Mutating a helical minibinder against a retrotransposon gag domain protein

The target is a CCHC-type zinc finger, retrotransposon gag domain protein from Anthemideae, and the sequence used here may be just one domain of it. The site is mostly helical, a stretch of aromatic and aliphatic side chains with charged residues alongside.

Target sequence: MTRVDFCDVFFTQYFPLAEQQKFEREYHTIRQEDRETTKEFMKRFLMLAGFQRAKAGTQEVQASHFKWGLQEWILDGIVNTKFTDVAQVANAGRNIELLRKRNRENKRNRDGDRIRSAVAPT

Starting binder, 67 residues: SKKKLKKKLKKVKKVKKGYKAFIKDYKEEFKKVFGDDANEPSAKSPFKEFKKIAKKFLRKAVKKILQ

Here is the predicted structure of the unmutated complex.
Amino acid sequence: MTRVDFCDVFFTQYFPLAEQQKFEREYHTIRQEDRETTKEFMKRFLMLAGFQRAKAGTQEVQASHFKWGLQEWILDGIVNTKFTDVAQVANAGRNIELLRKRNRENKRNRDGDRIRSAVAPT
Amino acid sequence: SKKKLKKKLKKVKKVKKGYKAFIKDYKEEFKKVFGDDANEPSAKSPFKEFKKIAKKFLRKAVKKILQ
């Protein structure tokens, strides 16, 4: 009996189908939360992806799913980039987060010349 | 009966093997994604959370087999 066969026995006979279906729904609907960093989102994503086993697909499929789950202002910066794994997406998203943080700090440090903050357009 | 208990213990052994294989497969995939961060001691490590959930179901499965 191979390692795959033992893993299949654990899932098919003893991991409740209702819990498997719950994790499957959570995986396919997962989205980055407004105050969640991309690294925190990656941690939640990978935990759920582990329970999908083969259903999560290749690293490229998982990377695409993770990318499209990013919140809009991060996704906009990398939407046209194709990634080979989730870690690459997360690194790119972190760069977008850092640039936004620096831009906000630089704008305030330039003598407080503030354009009246518009309500976020989204 | 002793025969019935021996059959139950054989099932427990199989389930534990499946659990260990499941954890090992995830750990290897986790290392590919996290690299050096795979050894991060954080309580929020995705490997620790994954293992906690899987172990909960292992314990439930063992309890059900031995009933």

All structures and binding effects here are computed rather than measured, and they could be mistaken.

The binder lays two helices against the site. From the first, F22 reaches a cluster that includes target F10, F11 and F51, Y26 lies over target L46 and G50, and V33 and F34 meet target M42 and L46. In the connecting loop, D37 and E40 form salt bridges with target K39 and K43. From the second helix, F50 and I53 converge on target F51, while A61 and I65 rest against target Y14. The starting binder is our first running best.

The first candidate changes V to W at position 15 and K to Y at position 24, both in the first helix. Our model estimates that the pair diminishes binding. Binder V15 sits against target F10 and Y14, whereas K24 has no lasting contact, and the mutant cannot be placed reliably. Tryptophan may be too bulky for the valine's space, but the two effects cannot be separated.

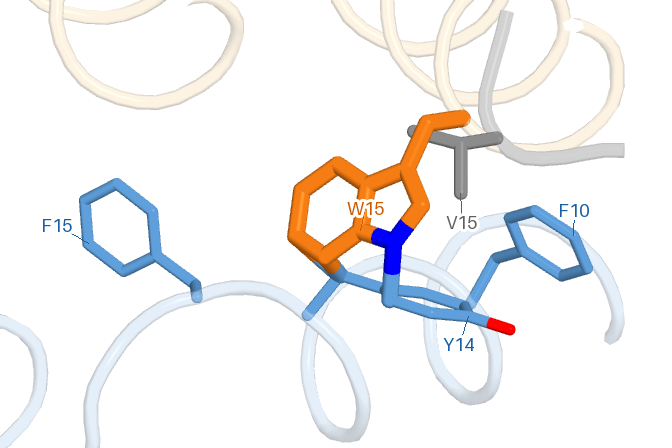
V to W at binder position 15, with the old side chain gray, the new one orange, and target F10, Y14 and F15 blue. Only one of the repeated predictions is pictured each time, with dashes for its possible hydrogen bonds; the description keeps to bonds found in a majority of the models.

Next is F to D at position 57, in the second helix, a predicted regression from the running best. The phenylalanine lies against target F15, P16 and E19, and with aspartate the binding geometry becomes uncertain. Trading a nonpolar ring for a short acid near a glutamate plausibly costs both burial and charge compatibility.

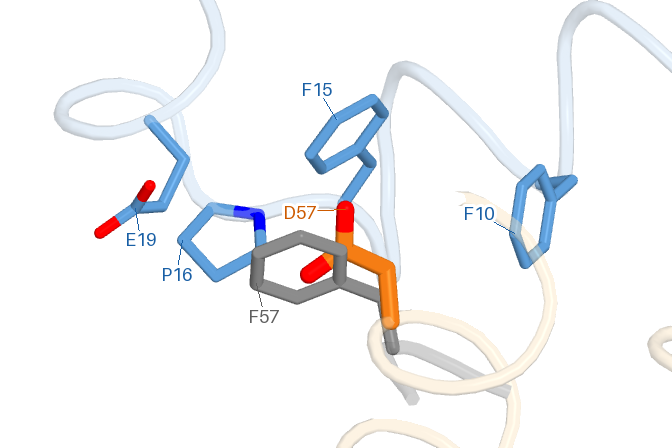
F to D at binder position 57, overlaid on the earlier design's pose, with target F10, F15, P16 and E19.

With A changed to F at position 61, a turn further along, interaction with the target is expected to be disfavoured. The alanine's methyl group touches target Y14, and the mutant has no dependable placement. I suspect the helix passes too close to that tyrosine to accept a ring comfortably.

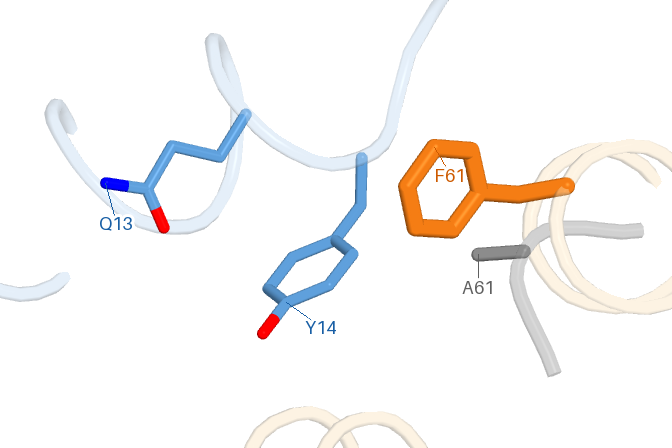
A to F at binder position 61, beside target Q13 and Y14.

With P to E installed at position 46, early in the second helix, the design is predicted to be a superior binder. Proline touches target K43. Glutamate keeps that contact and reaches target M47, and binder S42 gains a hydrogen bond to K43. No salt bridge is seen for E46, but an acid should suit this basic neighbourhood, and replacing proline restores a backbone NH, which may steady the helix. E46 is carried forward.

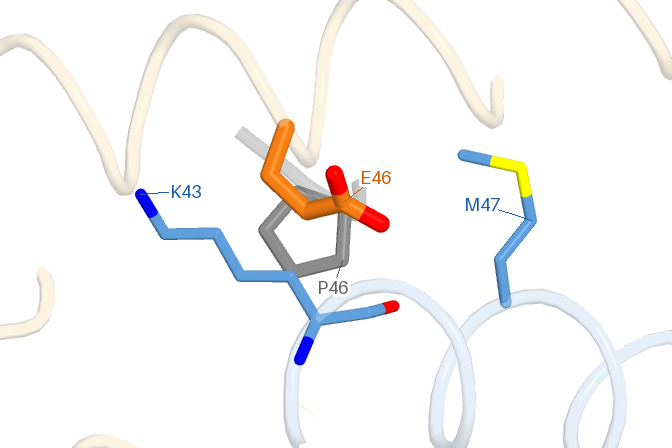
P to E at binder position 46, with target K43 and M47.

Against the new running best, Y to L at position 26 likely loses on predicted binding, and by a wide margin. This first-helix tyrosine spans target L46, M47 and G50, and with leucine the model finds no convincing arrangement. A shorter, branched side chain with no polar group may be a poor match where a target glycine leaves the backbone accessible.

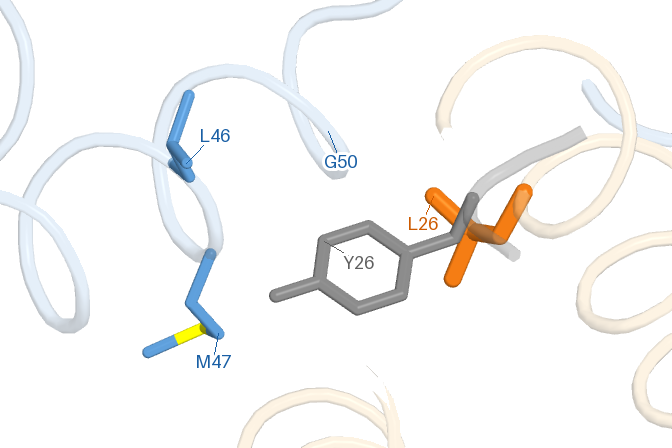
Y to L at binder position 26, facing target L46, M47 and G50.

Our model estimates that F to L at position 34, late in the first helix, boosts binding. Phenylalanine contacts target M42, K43 and L46, while leucine keeps M42 and K43 and lets go of L46. The contacts alone do not explain the gain, though the smaller hydrophobe may seat more easily. L34 joins E46 in the running best.

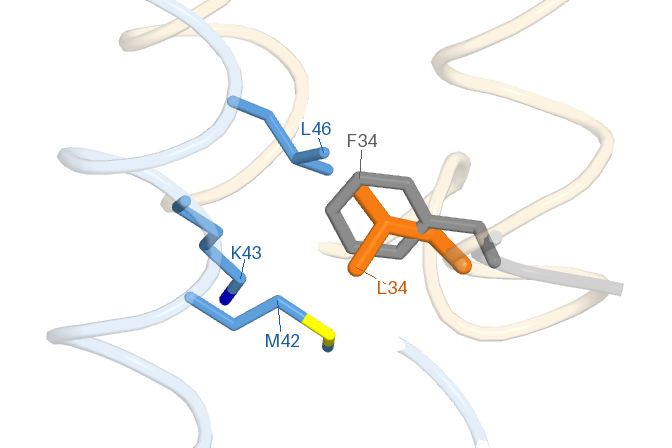
F to L at binder position 34, with target M42, K43 and L46.

The next candidate pairs F to E at position 22 with F to H at position 57, and computes as a large regression from the running best. Binder F22 contacts target F11, G50, F51 and R53, and binder F57 now contacts target F15, P16, E19 and F23. The double mutant has no trustworthy pose. Each helix gives up a nonpolar ring for something harder to bury, so either mutation could be responsible.

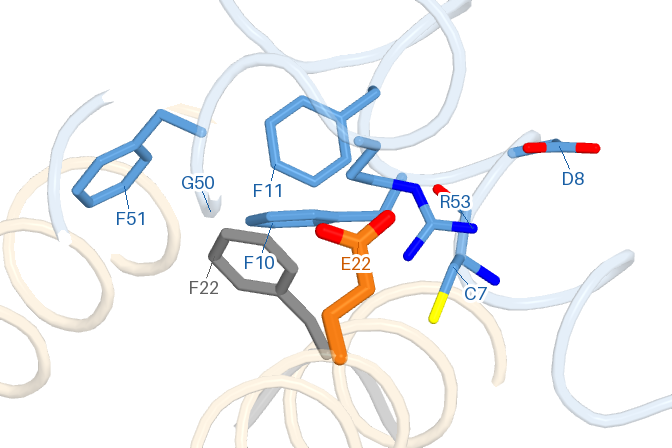
F to E at binder position 22, overlaid on the earlier design's pose, among target residues including F11, G50, F51 and R53.

With I changed to G at position 53, interaction is predicted to be strongly disfavoured. The isoleucine bridges target F23 and F51, and without it the binder's position is unresolved. Glycine removes the side chain and tends to loosen a helix, and both effects probably matter in the middle of the second helix.

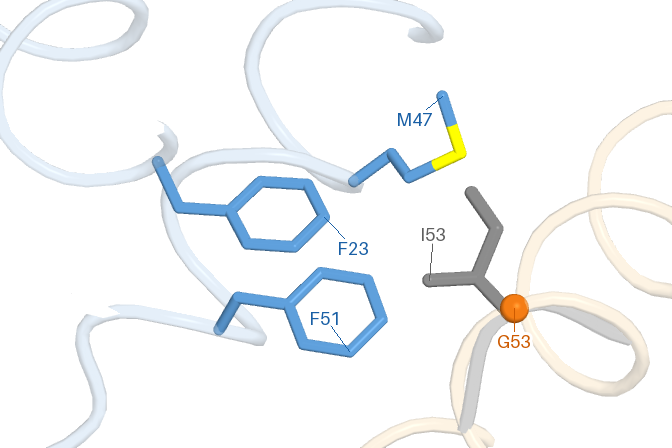
I to G at binder position 53, overlaid on the earlier design's pose, with target F23, M47 and F51.

With A to L installed at position 61, the design is expected to be a far inferior binder. Alanine's contact with target Y14 again gives way to an uncertain complex. Since leucine and phenylalanine both lose here, size seems a likelier cause than aromaticity.

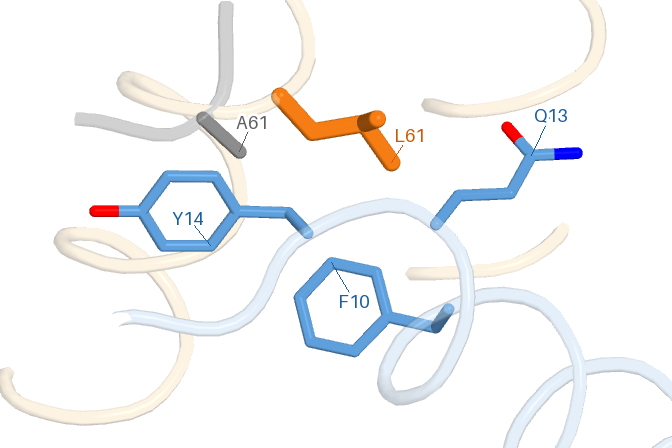
A to L at binder position 61, near target F10, Q13 and Y14.

Against a running best that now carries L34 and E46, F to D at position 57 is tried again and is predicted to lose heavily. This time the contacts can be read. Aspartate stays beside target F15, P16 and E19, but it no longer reaches F23, and its negative charge sits close to that of E19. That supports the idea of lost packing compounded by repulsion.

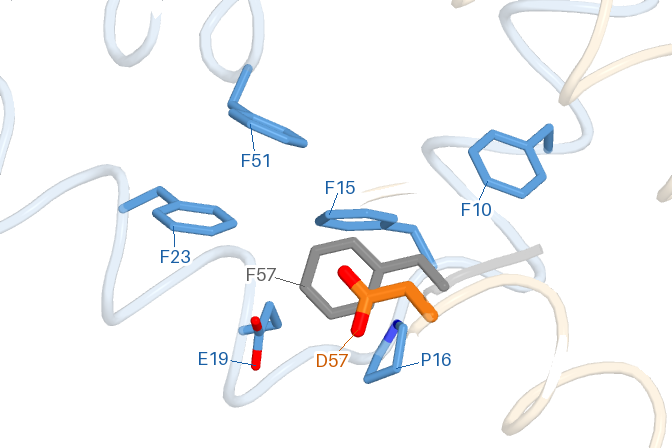
F to D at binder position 57, with target residues including F15, P16, E19 and F23.

Our model estimates that A to V at position 43, together with L to F at position 58, greatly diminishes binding. Both lie in the second helix. Alanine only grazes target K43 and valine presses against it, while position 58 meets target F10 with either side chain. These contacts do not account for the loss, although added bulk at either position could disturb how the helix sits.

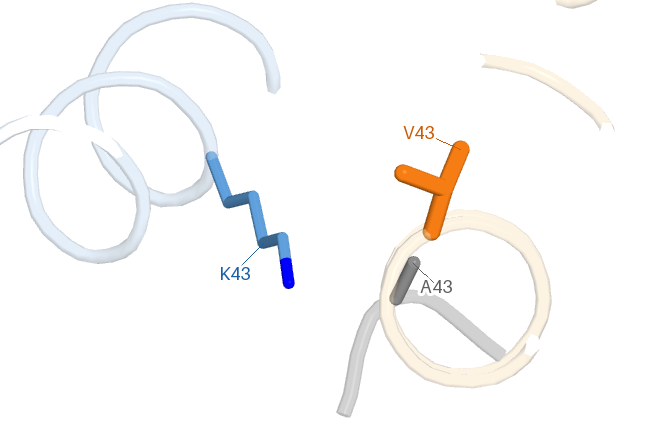
A to V at binder position 43, next to target K43.

Then comes E to F at position 46, a modelled regression from the running best. Glutamate at this stage touches only target K43, and phenylalanine touches M47 as well. Elsewhere, binder Y26 gains a hydrogen bond to the backbone of target L46 but loses target M47, and binder V33 loses target M42. Reaching M47 is evidently not enough, which suggests that glutamate's value lies in its charge or polarity.

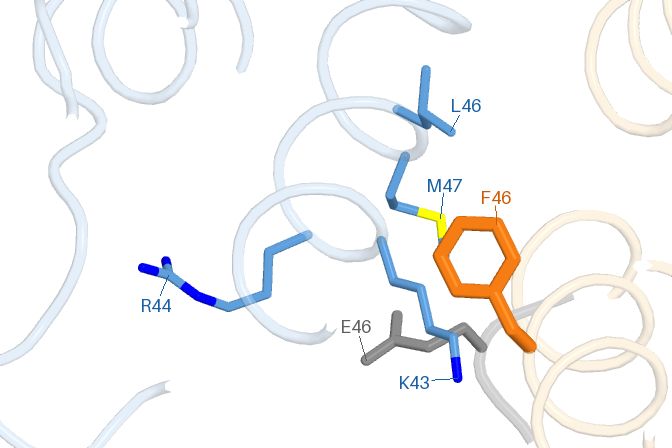
E to F at binder position 46, with target K43, R44, L46 and M47.

With K changed to M at position 14 and A to F at position 61, interaction is computed to be sharply disfavoured. In the first helix, lysine lies along target F6, whereas methionine merely brushes target M1. Binder F61 contacts target F10 and Y14, but binder V15 and I65 both come away from Y14. The ring seems to displace its neighbours, which fits the other results at position 61, though the methionine may contribute too.

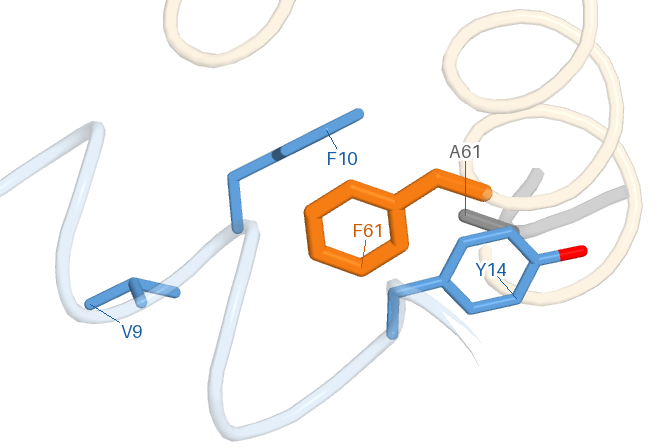
A to F at binder position 61, with target V9, F10 and Y14.

With Y to F installed at position 26 and F to Y at position 50, the design is predicted to be a much inferior binder. Binder Y26 covers target L46, M47 and G50, and binder F50 covers target M47, G50 and F51. In effect a hydroxyl moves from one ring to the other, and the model can no longer settle the complex. Position 26 may miss its polar group, position 50 may not tolerate one, or both.

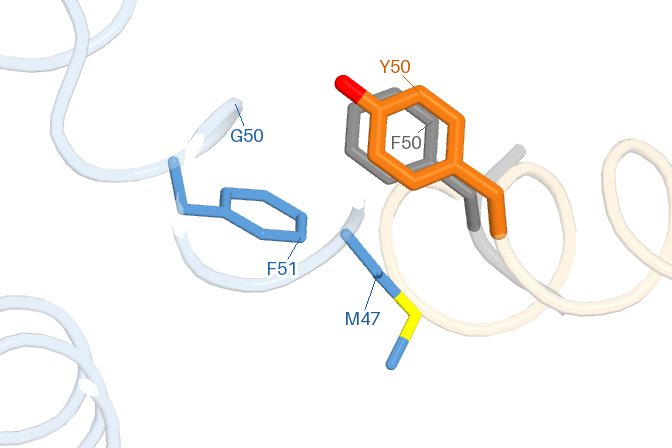
F to Y at binder position 50, facing target M47, G50 and F51.

Against the running best, D to Q at position 25 with I to Y at position 53 likely loses a great deal of predicted binding. In the first helix, D25 forms salt bridges with target R3 and R53, while glutamine makes only a glancing contact with target V4. Tyrosine keeps the isoleucine's partners, target F23 and F51, and adds M47. Binder K17 also ends up near the like charge of target R3. The electrostatic changes are a plausible cause, but crowding by tyrosine cannot be excluded.

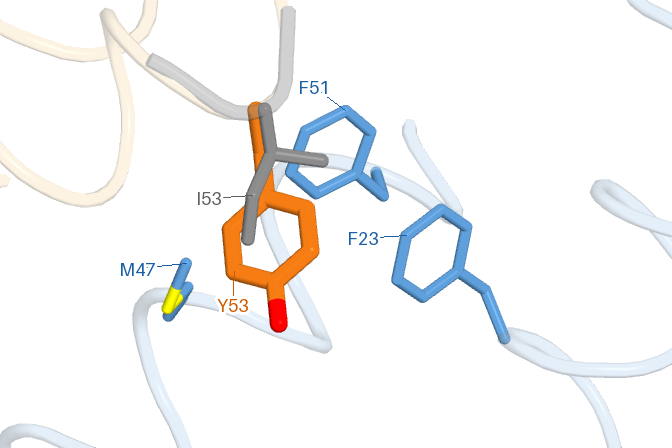
I to Y at binder position 53, with target F23, M47 and F51.

Our model estimates that F to M at position 22, together with Y to Q at position 26, boosts binding. Methionine retains target F11 and F51 and gives up G50 and R53. Glutamine exchanges the tyrosine's broad packing for a hydrogen bond to the backbone of target L46. Around them, binder F30 and L34 close onto L46 and binder E46 reaches target R44, while binder E49 and A54 lose target M47 and F51, respectively. Slimmer, flexible side chains may let the first helix reseat, and a polar group at position 26 fits the losses seen with leucine and phenylalanine there. Neither mutation is tested alone, so the credit belongs to the pair, and both are carried forward.

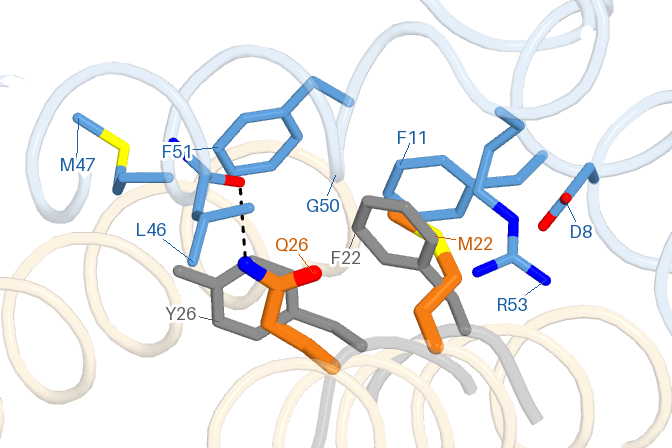
F to M at binder position 22 and Y to Q at position 26, with target residues including F11, L46, G50 and F51.

The next entry is A to G at position 43, a large predicted regression from the running best. Alanine now rests against target K43, which glycine scarcely reaches, and binder E49 regains target M47. These small shifts hardly explain so large a loss, and added flexibility near the start of the second helix may play a part. Alanine stays.

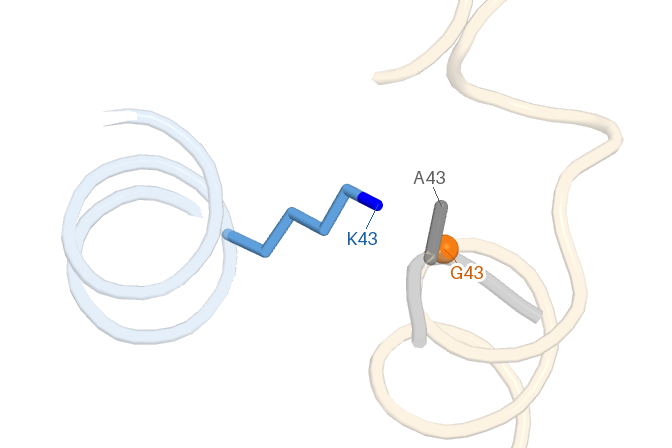
A to G at binder position 43, beside target K43.

The best design overall carries F to M at position 22, Y to Q at position 26, F to L at position 34 and P to E at position 46. It is predicted to bind far better than the start, and its interface is modelled with confidence.

Final sequence: SKKKLKKKLKKVKKVKKGYKAMIKDQKEEFKKVLGDDANEPSAKSEFKEFKKIAKKFLRKAVKKILQ

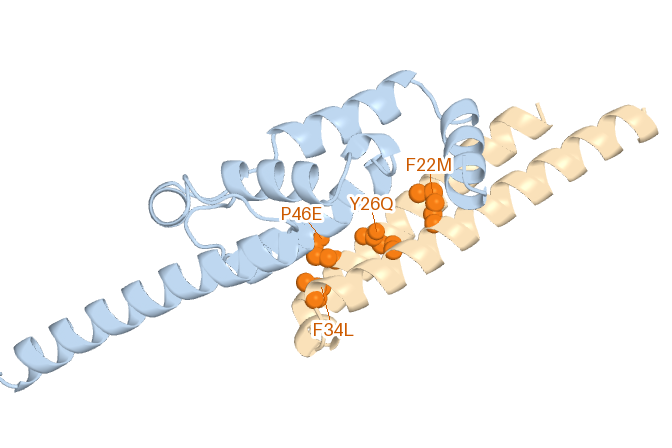
The whole final complex, with the target pale blue, the binder pale orange, and side chains that differ from the start as orange spheres.

The predictions favour a binder that covers the target's nonpolar centre with well-fitted hydrophobic side chains. Binder M22, F50, I53 and F57 surround target F51 and extend to F11, F15, F23 and M47. Nearby, binder F30, V33 and L34 cover target L46, with leucine preferred to phenylalanine at position 34, and position 26 appears to want a side chain that can hydrogen bond to the L46 backbone. Target Y14 is best met by a small alanine at binder position 61, flanked by V15 and I65.

Around that centre, the favoured design matches charges. Binder D37, E40 and E46 face the basic patch of target K39, K43 and R44, supported by a hydrogen bond from binder S42 and by alanine at position 43. Binder D25 pairs with target R53, and binder K60 with target E19. The predictions argue against an acid at position 57, glycine at 43 or 53, bulk at 61, leucine at 26, and proline or phenylalanine at 46. Less certainly, since the evidence comes from paired mutations, they also discourage charge at 22, a hydroxyl at 50, loss of the acid at 25, and larger side chains at 15, 43, 53 or 58.